Reading an Interface Swap by Swap: A Minibinder on a Polyketide Cyclase

The patch of target that this binder covers is mostly helix: a largely greasy stretch with small residues scattered through it, a negative charge at one end and a positive charge at the other, and a few loops along the border. It belongs to a polyketide cyclase from Rhizobiaceae, and the chain shown may be one domain of the full protein.

The target sequence: MSKSYVAVYTATLAASPERIWSVVRDFAALASWNPIAHESRLLADGERELVTTDGTTVRELLISSDDGARHLTYQMVTFPIPVSEQTNQIQVRPGVSADEASIRFEASFVPVNGVDSEVVMGINLSAFAAASRGLADYLGVALVRASL

The negative charge is the target's Glu118 and the positive one is its Arg133. Between them lie Val119, Met121, Gly122, Ile123, Leu125, Ser126, Ala127 and Ala129, with Ile36 on a bordering loop. Against this sat a minibinder of 82 residues.

The starting binder: MAKWHINLLDALTAEERRRVQEAVRRLQERLPPGSKITFTAFGAVVVEGPVTEEDIEEVVRELAKALGLSVEEFKKRTRIKQ

Co-folded model of the target and the binder:
Amino acid sequence: MSKSYVAVYTATLAASPERIWSVVRDFAALASWNPIAHESRLLADGERELVTTDGTTVRELLISSDDGARHLTYQMVTFPIPVSEQTNQIQVRPGVSADEASIRFEASFVPVNGVDSEVVMGINLSAFAAASRGLADYLGVALVRASL
Amino acid sequence: MAKWHINLLDALTAEERRRVQEAVRRLQERLPPGSKITFTAFGAVVVEGPVTEEDIEEVVRELAKALGLSVEEFKKRTRIKQ
């Protein structure tokens, strides 16, 4: 019986929820804002292909995207980290003012046999930290705070 | 043989990332033969090979220095796992 684990990283940006969502909802355009990726493009059947900045090709499948909730779910098709399964969620929520919002990254993952879940936990958290900075820089706004 | 992950939990600026990359490059020259150190696209410094805990302490010191942090401050902002 495989155990799954959850990594959560939340960043608050000095941008409206609409601005943040308009960027992250574009599944094909990951490389525009996320420093993990050098290139990204949409494939058939809801998949995206990305090439990481260290040269690895990764494929991910969009499971759902809900503009009203500003929430999307996607899963790894190929595994650039030591997991046998990983499903990620992005949730954007309004902040304390019209020009502030949070973005919550979540990874639900199953480590491959023999791998300490804390290794995968750390990898996901550092990737989400980098994504948060990349997004703030892309939007030209402050990263107000982050928490995990 | 060992494999260590040093995961940087701060949302590093582009300049900070460049400093980490340069530190990793210098550390590669100083680690025992057969060792590999990389700064991955996922924001982790991975050290692999015949490294000791003392070698990892040196890696931590150099990464903290690159970011202008004390070792204590750096450790609070990272996850270090084998």
């Amino acid at each position: 019986m495989s155990k799954s684990y959850v990594a959560v990283y939340t960043a608050t940006l000095a941008a409206s929820p609409e601005r943040i969502w308009s960027v992250v909802r574009d599944f094909a355009a990951l490389a525009s804002w996320n420093p993990i990726a050098h290139e990204s493009r949409l494939l058939a059947d809801g998949e995206r292909e990305l090439v990481t900045t260290d040269g690895t090709t990764v494929r991910e499948l969009l499971i759902s995207s809900d503009d009203g909730a500003r929430h999307l779910t996607y899963q790894m098709v190929t595994f650039p980290i030591p997991v046998s399964e990983q499903t990620n969620q992005i949730q954007v929520r309004p902040g304390v003012s019209a020009d502030e919002a949070s973005i919550r990254f979540e990874a639900s993952f199953v480590p491959v046999n023999g791998v300490d879940s804390e290794v995968v936990m750390g990898i996901n958290l550092s990737a989400f930290a980098a994504a948060s900075r990349g997004l703030a820089d892309y939007l030209g706004v402050a990263l107000v705070r982050a928490s995990l | 043989m060992a494999k260590w992950h040093i995961n940087l939990l701060d949302a590093l600026t582009a300049e900070e990332r460049r400093r980490v990359q340069e530190a990793v490059r210098r550390l590669q020259e100083r680690l025992p033969p057969g060792s590999k150190i990389t700064f991955t696209a996922f924001g982790a410094v991975v050290v692999e090979g015949p490294v000791t805990e003392e070698d990892i302490e040196e890696v931590v010191r150099e990464l903290a220095k690159a970011l202008g942090l004390s070792v204590e401050e750096f450790k609070k902002r990272t996850r270090i796992k084998q």

In the starting model, the binder's Phe42 filled a pocket around the target's Ile36, Pro80, Ile81, Ile123 and Ala127. Its Asn7 bonded to the target's helix, and its Arg79 and Lys81 lay near Glu118. Everything here, structures and outcomes alike, is computed: a structure prediction model's view of the interface, not a laboratory assay, settled each label. Each candidate was compared with the running best at that moment.

1. The first candidate carried N7I, on the binder's first strand. Our model estimated that this swap greatly diminished binding. Asn7 had rested on the target's Gly122, and its side chain had hydrogen-bonded to Ser126 and to the backbone of Ile123. With isoleucine, the model could not place the side chain reliably. Isoleucine cannot make those side-chain hydrogen bonds, which may be part of the cost. The starting design remained the running best.

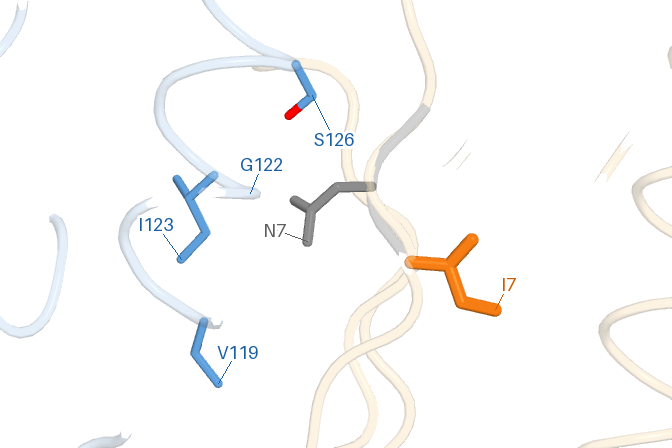
Close-up of N7I, laid onto the earlier design's pose, with the old side chain in gray, the new one in orange and the target's Val119, Gly122, Ile123 and Ser126 in blue. The close-ups each come from a single predicted structure, whose polar contacts are dashed; only those that persist from model to model count as bonds in the text.

2. Next came A41V/R79G, one swap in a binder loop and one on its fourth strand. If A41V/R79G is introduced into the binder, binding to the target is predicted to weaken severely. Ala41 had touched the target's Ile36 and used its backbone to hydrogen-bond to Asp54, while Arg79 had formed a salt bridge with Glu118 and lain against Leu125. Neither new residue was placed with confidence. Glycine has no side chain to replace arginine's contacts, a plausible reason, though the pair cannot be separated. The running best was unchanged.

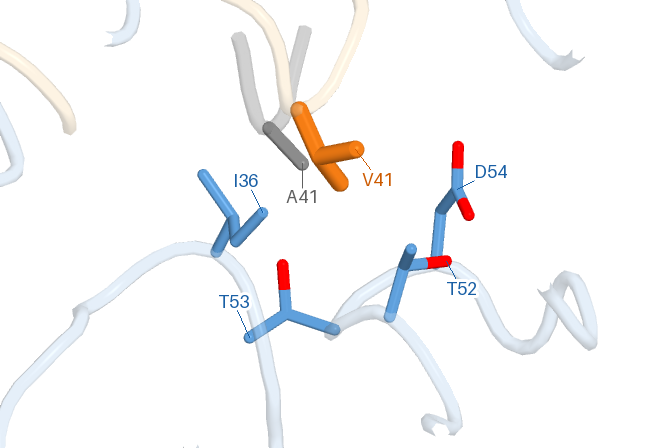
Close-up of A41V, with the target's Ile36, Thr52, Thr53 and Asp54.

3. The third candidate joined A11V, in a binder loop, to R79P on the fourth strand. With A11V/R79P applied, binding to the target is presumably much reduced. Ala11 had rested on the target's Arg133 and hydrogen-bonded to it through its own backbone; Arg79 had its salt bridge with Glu118. The model gave no dependable position for either replacement. Proline carries no charge to answer Glu118, which may have contributed, but the share owed to valine is unknown. This pair was not carried forward.

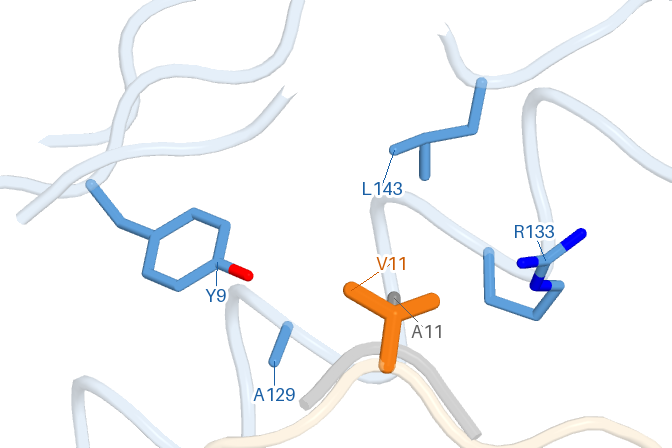
Close-up of A11V, with the target's Tyr9, Ala129, Arg133 and Leu143.

4. Then came L9E/K81Y, the first in a loop and the second on the binder's fourth strand. Our model estimated that L9E/K81Y sharply diminished binding. Leu9 had sat against the target's Leu125, with its backbone hydrogen-bonded to Tyr9, and Lys81 had lain along Glu118 and Val119. Both new side chains were left without a trustworthy placement. A charged glutamate is a poor match for a greasy neighbor such as Leu125, so that swap may have hurt, but the result belongs to the pair. The starting design still led.

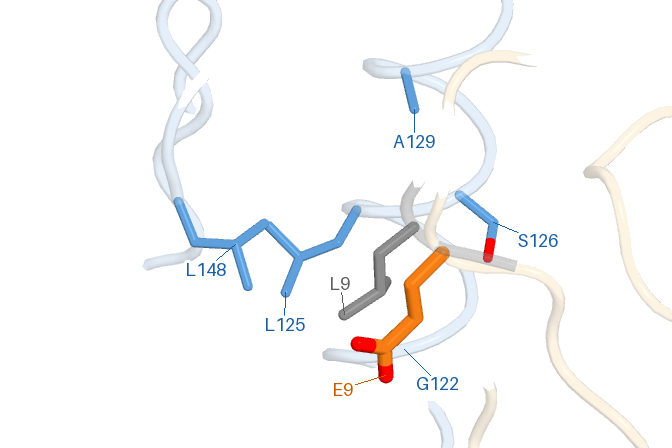
Close-up of L9E, with the target's Gly122, Leu125, Ser126, Ala129 and Leu148.

5. The fifth candidate was T13Y/A44L, two swaps at the binder's margins. If T13Y/A44L is introduced into the binder, binding to the target is expected to weaken greatly. Before the change, Thr13 only grazed the target's Arg133, and Ala44 only grazed Ser126. Afterwards neither residue could be located with confidence. Both replacements are much bulkier, and crowding is one possible reason, but such slight starting contacts do not account for so large a drop. The running best stood.

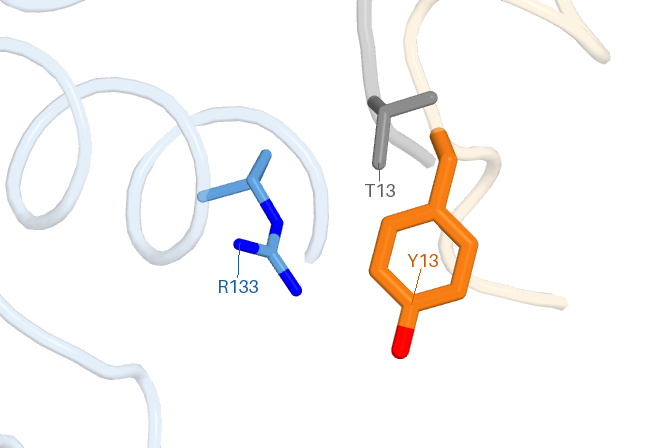
Close-up of T13Y, with the target's Arg133.

6. Next, R79E was tried alone on the binder's fourth strand. With R79E applied, binding to the target is presumably far weaker. Arg79 had paired its positive charge with the target's Glu118 and also rested on Leu125. The model found no convincing pose for the glutamate. The likely reason is simple: it would set a negative charge near another negative charge. The swap was dropped.

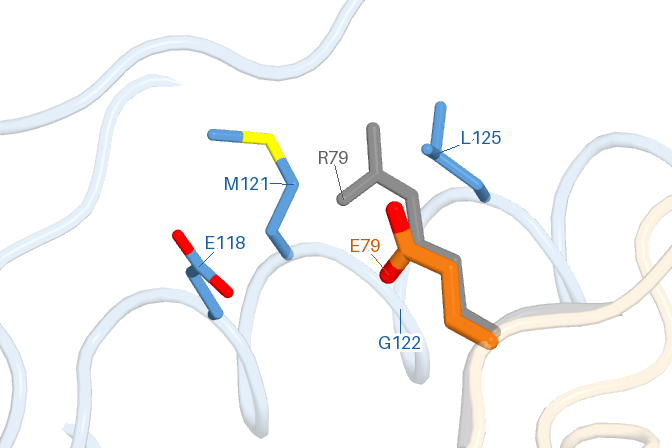
Close-up of R79E, with the target's Glu118, Met121, Gly122 and Leu125.

7. The seventh candidate was K81R, also on the fourth strand. Our model estimated that K81R boosted binding. Lys81 had lain against the target's Glu118 and Val119 without a salt bridge. Arg81 stayed on Glu118 and gained a salt bridge with it, although it let go of Val119, and the binder's Ala11 lost its packing on Arg133. Keeping the positive charge while pairing it directly with Glu118 probably explains the gain. K81R became the running best, and every later candidate carried Arg81 unless that position was itself changed.

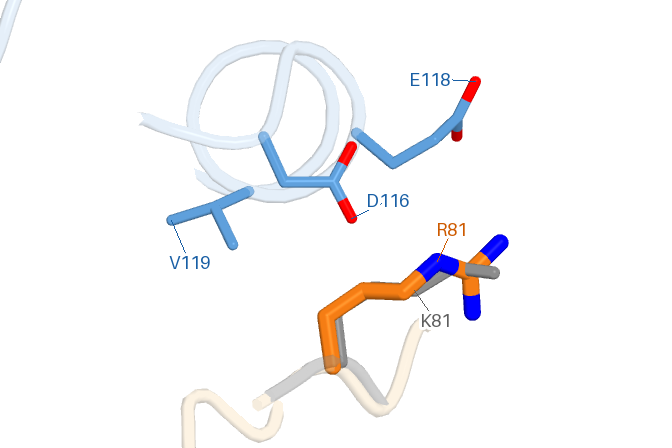
Close-up of K81R, with the target's Asp116, Glu118 and Val119.

8. Candidate eight combined G43I, on the binder's third strand, with R79Q on the fourth. If G43I/R79Q is introduced into the binder, binding to the target is predicted to weaken drastically. Gly43 had merely brushed the target's Ser126, whereas Arg79 held its salt bridge with Glu118 and touched Gly122 and Leu125. Neither new side chain settled into a believable position. Glutamine is polar but uncharged, so it cannot keep the salt bridge; that may matter, though the isoleucine may too. The K81R design stayed in front.

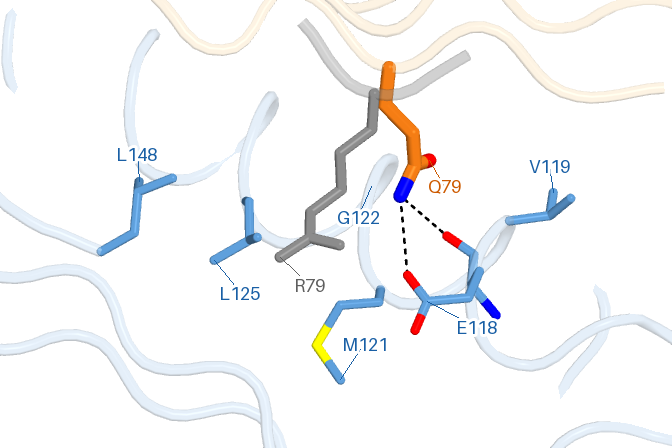
Close-up of R79Q, with the target's Glu118, Val119, Met121, Gly122, Leu125 and Leu148.

9. The ninth candidate made two loop swaps, L9V/F42I. With L9V/F42I applied, binding to the target is presumably reduced. Val9 kept its backbone hydrogen bond to the target's Tyr9 and its hold on Leu125, and it added Leu148. Ile42, however, kept only Ile36 and Ala127 of Phe42's five packing partners, and lost the backbone hydrogen bonds to Ser126 and Ala127. Nearby, the binder's Asn7 lost its hydrogen bonds as well. Isoleucine's smaller, non-aromatic side chain probably filled the pocket less well. The pair was set aside.

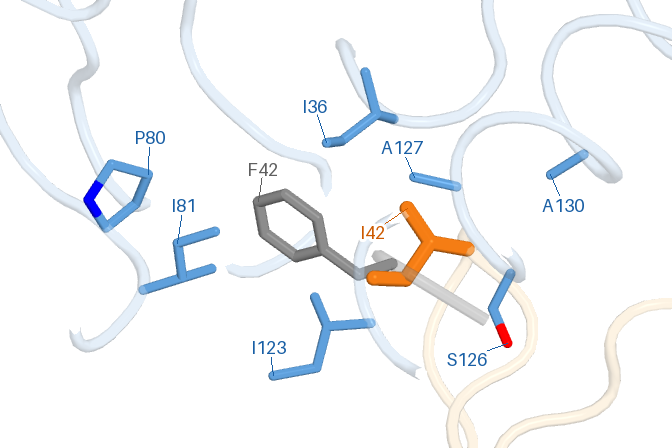
Close-up of F42I, with the target's Ile36, Pro80, Ile81, Ile123, Ser126, Ala127 and Ala130.

10. Then came R17L, on the binder's first helix, together with F42M in the loop. Our model estimated that R17L/F42M diminished binding by a wide margin. Arg17 had only skimmed the target's Ala130, while Phe42 had packed against Ile36, Pro80, Ile81, Ile123 and Ala127. The model could not commit to a pose for either new residue. Methionine is greasy but lacks an aromatic ring, a likely weakness in that pocket, though R17L was never tested alone. The running best did not move.

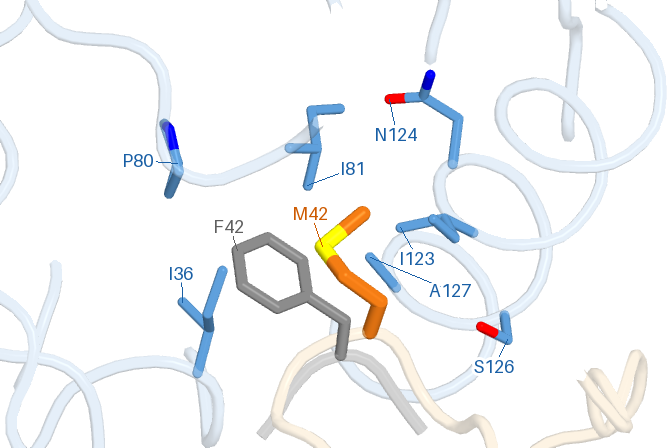
Close-up of F42M, laid onto the earlier design's pose, with the target's Ile36, Pro80, Ile81, Ile123, Asn124, Ser126 and Ala127.

11. The eleventh candidate was D10E, a loop swap that kept the negative charge and lengthened the side chain. If D10E is introduced into the binder, binding to the target is expected to weaken. Residue 10 had slight contact with the target's Ala129 both before and after. The changes were next door and beyond: the binder's Leu9 lost its backbone hydrogen bond to Tyr9, and Arg79 lost its packing on Leu125. The longer side chain may have shifted the loop, but the contacts at residue 10 itself explain nothing. Asp10 was kept.

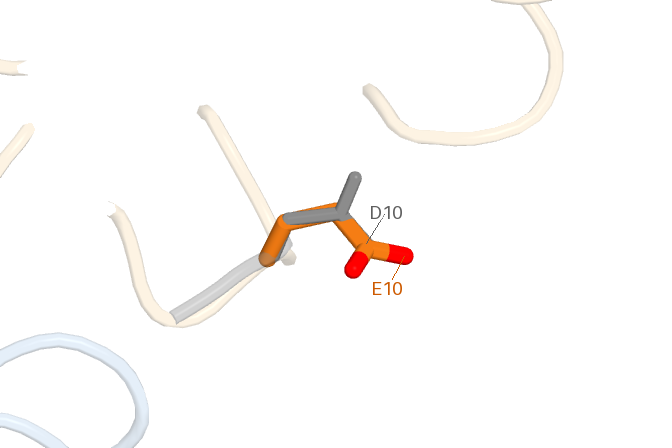
Close-up of D10E, where no target residue is close enough to be drawn.

12. Next was A41F, alone in its loop. With A41F applied, binding to the target is presumably weaker. Ala41 had touched the target's Ile36 and hydrogen-bonded to Asp54 through its backbone. Phe41 packed against Thr52 and Asp54 instead, without that bond or the Ile36 contact, and the neighboring Phe42 lost Pro80. A large greasy ring is a doubtful companion for a polar threonine and a charged aspartate. The alanine was retained.

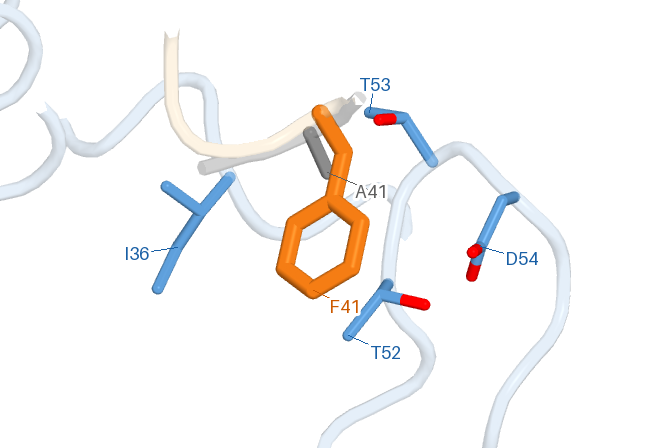
Close-up of A41F, with the target's Ile36, Thr52, Thr53 and Asp54.

13. Candidate thirteen was L12M/R81Q, one swap in a loop and one on the fourth strand. Our model estimated that L12M/R81Q diminished binding heavily. Residue 12 made only glancing contact with the target's Arg133 in either form. Gln81 still lay on Glu118 and added Val119, but the salt bridge was gone. Elsewhere the binder's Ala11 and Ala41 even picked up contacts. Losing the positive charge beside Glu118 is the likeliest reason, though L12M came along with it. Arg81 was kept.

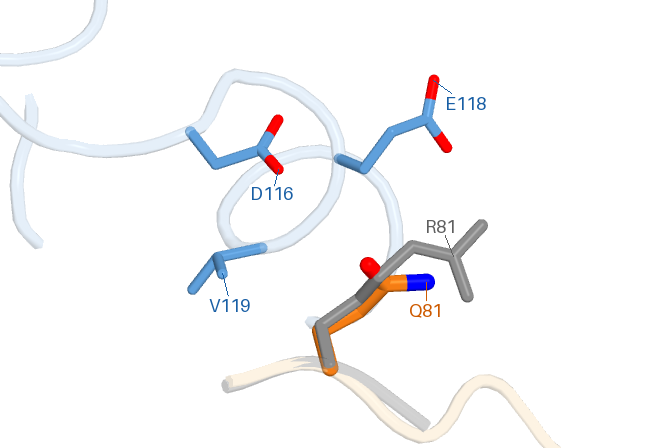
Close-up of R81Q, with the target's Asp116, Glu118 and Val119.

14. The fourteenth candidate was A11R, in the binder's loop. If A11R is introduced into the binder, binding to the target is predicted to weaken profoundly. Ala11 had rested on the target's Ala129, with a backbone hydrogen bond to Arg133. The model offered no reliable pose for the arginine. Placing a second positive charge near Arg133 probably caused repulsion. The running best held its place.

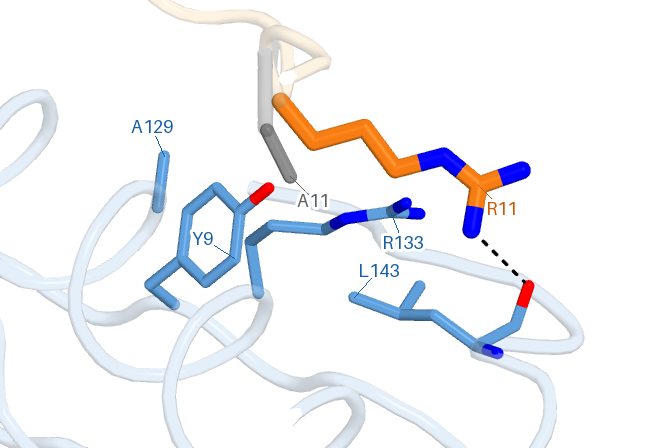
Close-up of A11R, with the target's Tyr9, Ala129, Arg133 and Leu143.

15. Candidate fifteen was R79M, on the binder's fourth strand. With R79M applied, binding to the target is presumably enhanced by a large margin. Arg79 had formed its salt bridge with the target's Glu118 and touched Gly122 and Leu125. Met79 gave up the salt bridge and Leu125, but lay against Glu118, Met121 and Gly122. Its long, uncharged, greasy side chain probably suits that surface, in a way that the glycine, proline, glutamate and glutamine tried earlier could not match. R79M joined K81R in the running best.

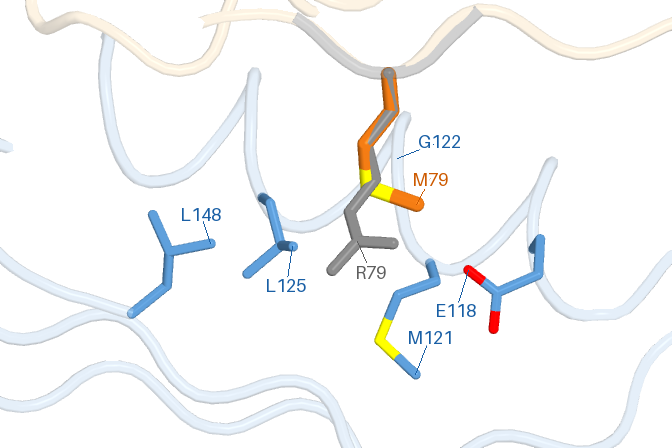
Close-up of R79M, with the target's Glu118, Met121, Gly122, Leu125 and Leu148.

16. The sixteenth candidate was N7F/F42Y, pairing a first-strand swap with one in the loop. Our model estimated that N7F/F42Y boosted binding. Phe7 lost Asn7's side-chain hydrogen bonds to the target's Ser126 and Ile123 backbone, but kept its packing on Gly122, Ile123 and Ser126 and added Val119. Tyr42 let go of Pro80 and Ile81, yet held Ile36, Ile123, Ala127 and both backbone hydrogen bonds. Phenylalanine's broad greasy surface may have repaid the lost polar bonds, but neither swap was tested alone. Both were carried forward.

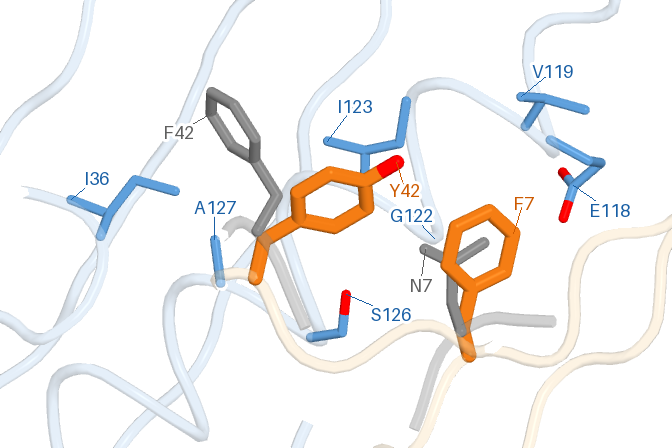
Close-up of N7F and F42Y, with the target's Ile36, Glu118, Val119, Gly122, Ile123, Ser126 and Ala127.

17. Next came L8I, on the binder's first strand. If L8I is introduced into the binder, binding to the target is expected to stay about the same. Residue 8 made only slight contact with the target's Ser126 and Ala129, and the isoleucine did likewise. The two side chains are equally greasy and the same size, which fits the result. The running best kept Leu8.

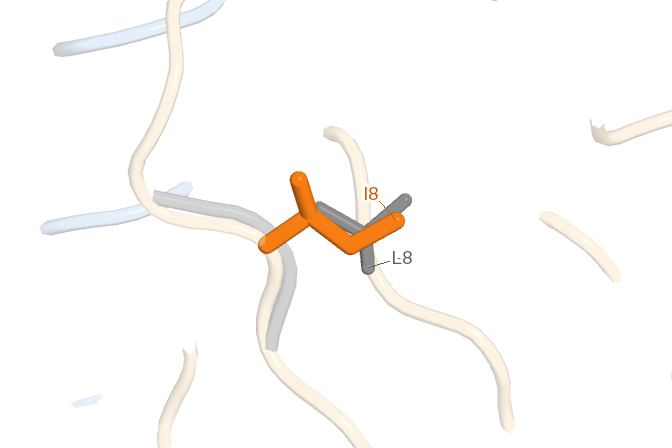
Close-up of L8I, where no target residue is close enough to be drawn.

18. The last candidate was R81F, on the fourth strand. With R81F applied, binding to the target is presumably cut severely. Arg81 had packed against the target's Glu118 and formed a salt bridge with it. Phe81 still lay on Glu118, but could not form the salt bridge. An uncharged ring beside a negative charge is probably a poor trade. Arg81 stayed.

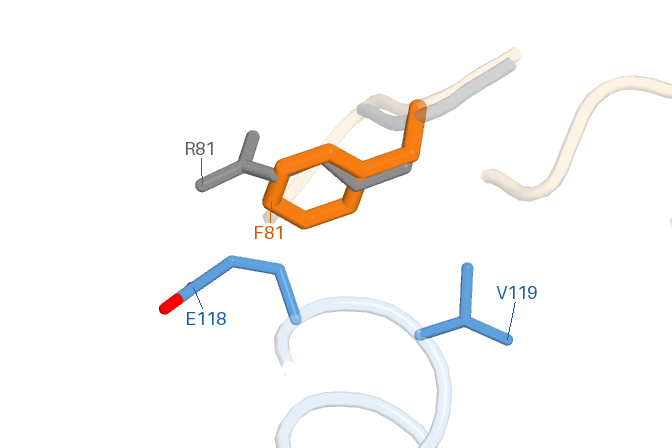
Close-up of R81F, with the target's Glu118 and Val119.

The overall best was therefore the sixteenth candidate, the starting design plus K81R, R79M, N7F and F42Y, and it was predicted to be far better than the start.

The final binder: MAKWHIFLLDALTAEERRRVQEAVRRLQERLPPGSKITFTAYGAVVVEGPVTEEDIEEVVRELAKALGLSVEEFKKRTMIRQ

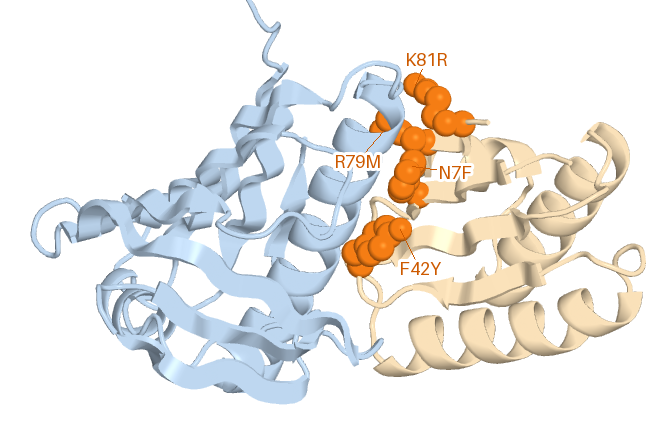
The whole final complex, with the target in pale blue, the binder in pale orange and the side chains that differ from the start as orange spheres.

What, then, does this target want from a binder? The predictions favor a positive charge at binder position 81, facing the target's Glu118. Arginine did better than lysine there, phenylalanine alone was much worse, and tyrosine and glutamine fared badly in company with other swaps. One strand position along, at 79, they favor a long greasy side chain: methionine was the clear gain, glutamate alone was a large loss, and glycine, proline and glutamine failed in pairs.

Position 42 appears to need an aromatic ring over the target's Ile36, Ile123 and Ala127, since isoleucine and methionine both came with losses, though always beside a second swap. At position 7, phenylalanine looks good and isoleucine poor, but phenylalanine was seen only with Tyr42. Position 9 seems to call for a greasy residue near the target's Leu125, an inference from paired swaps alone.

Positions 11 and 41 are best kept small. Arginine near the target's Arg133 and phenylalanine near its Thr52 and Asp54 were both predicted to cost binding. Asp10 is better left alone, and position 8 tolerates leucine or isoleucine. Above all, the predictions advise against matching like charges across the interface, and against giving up the charge that answers Glu118 at position 81.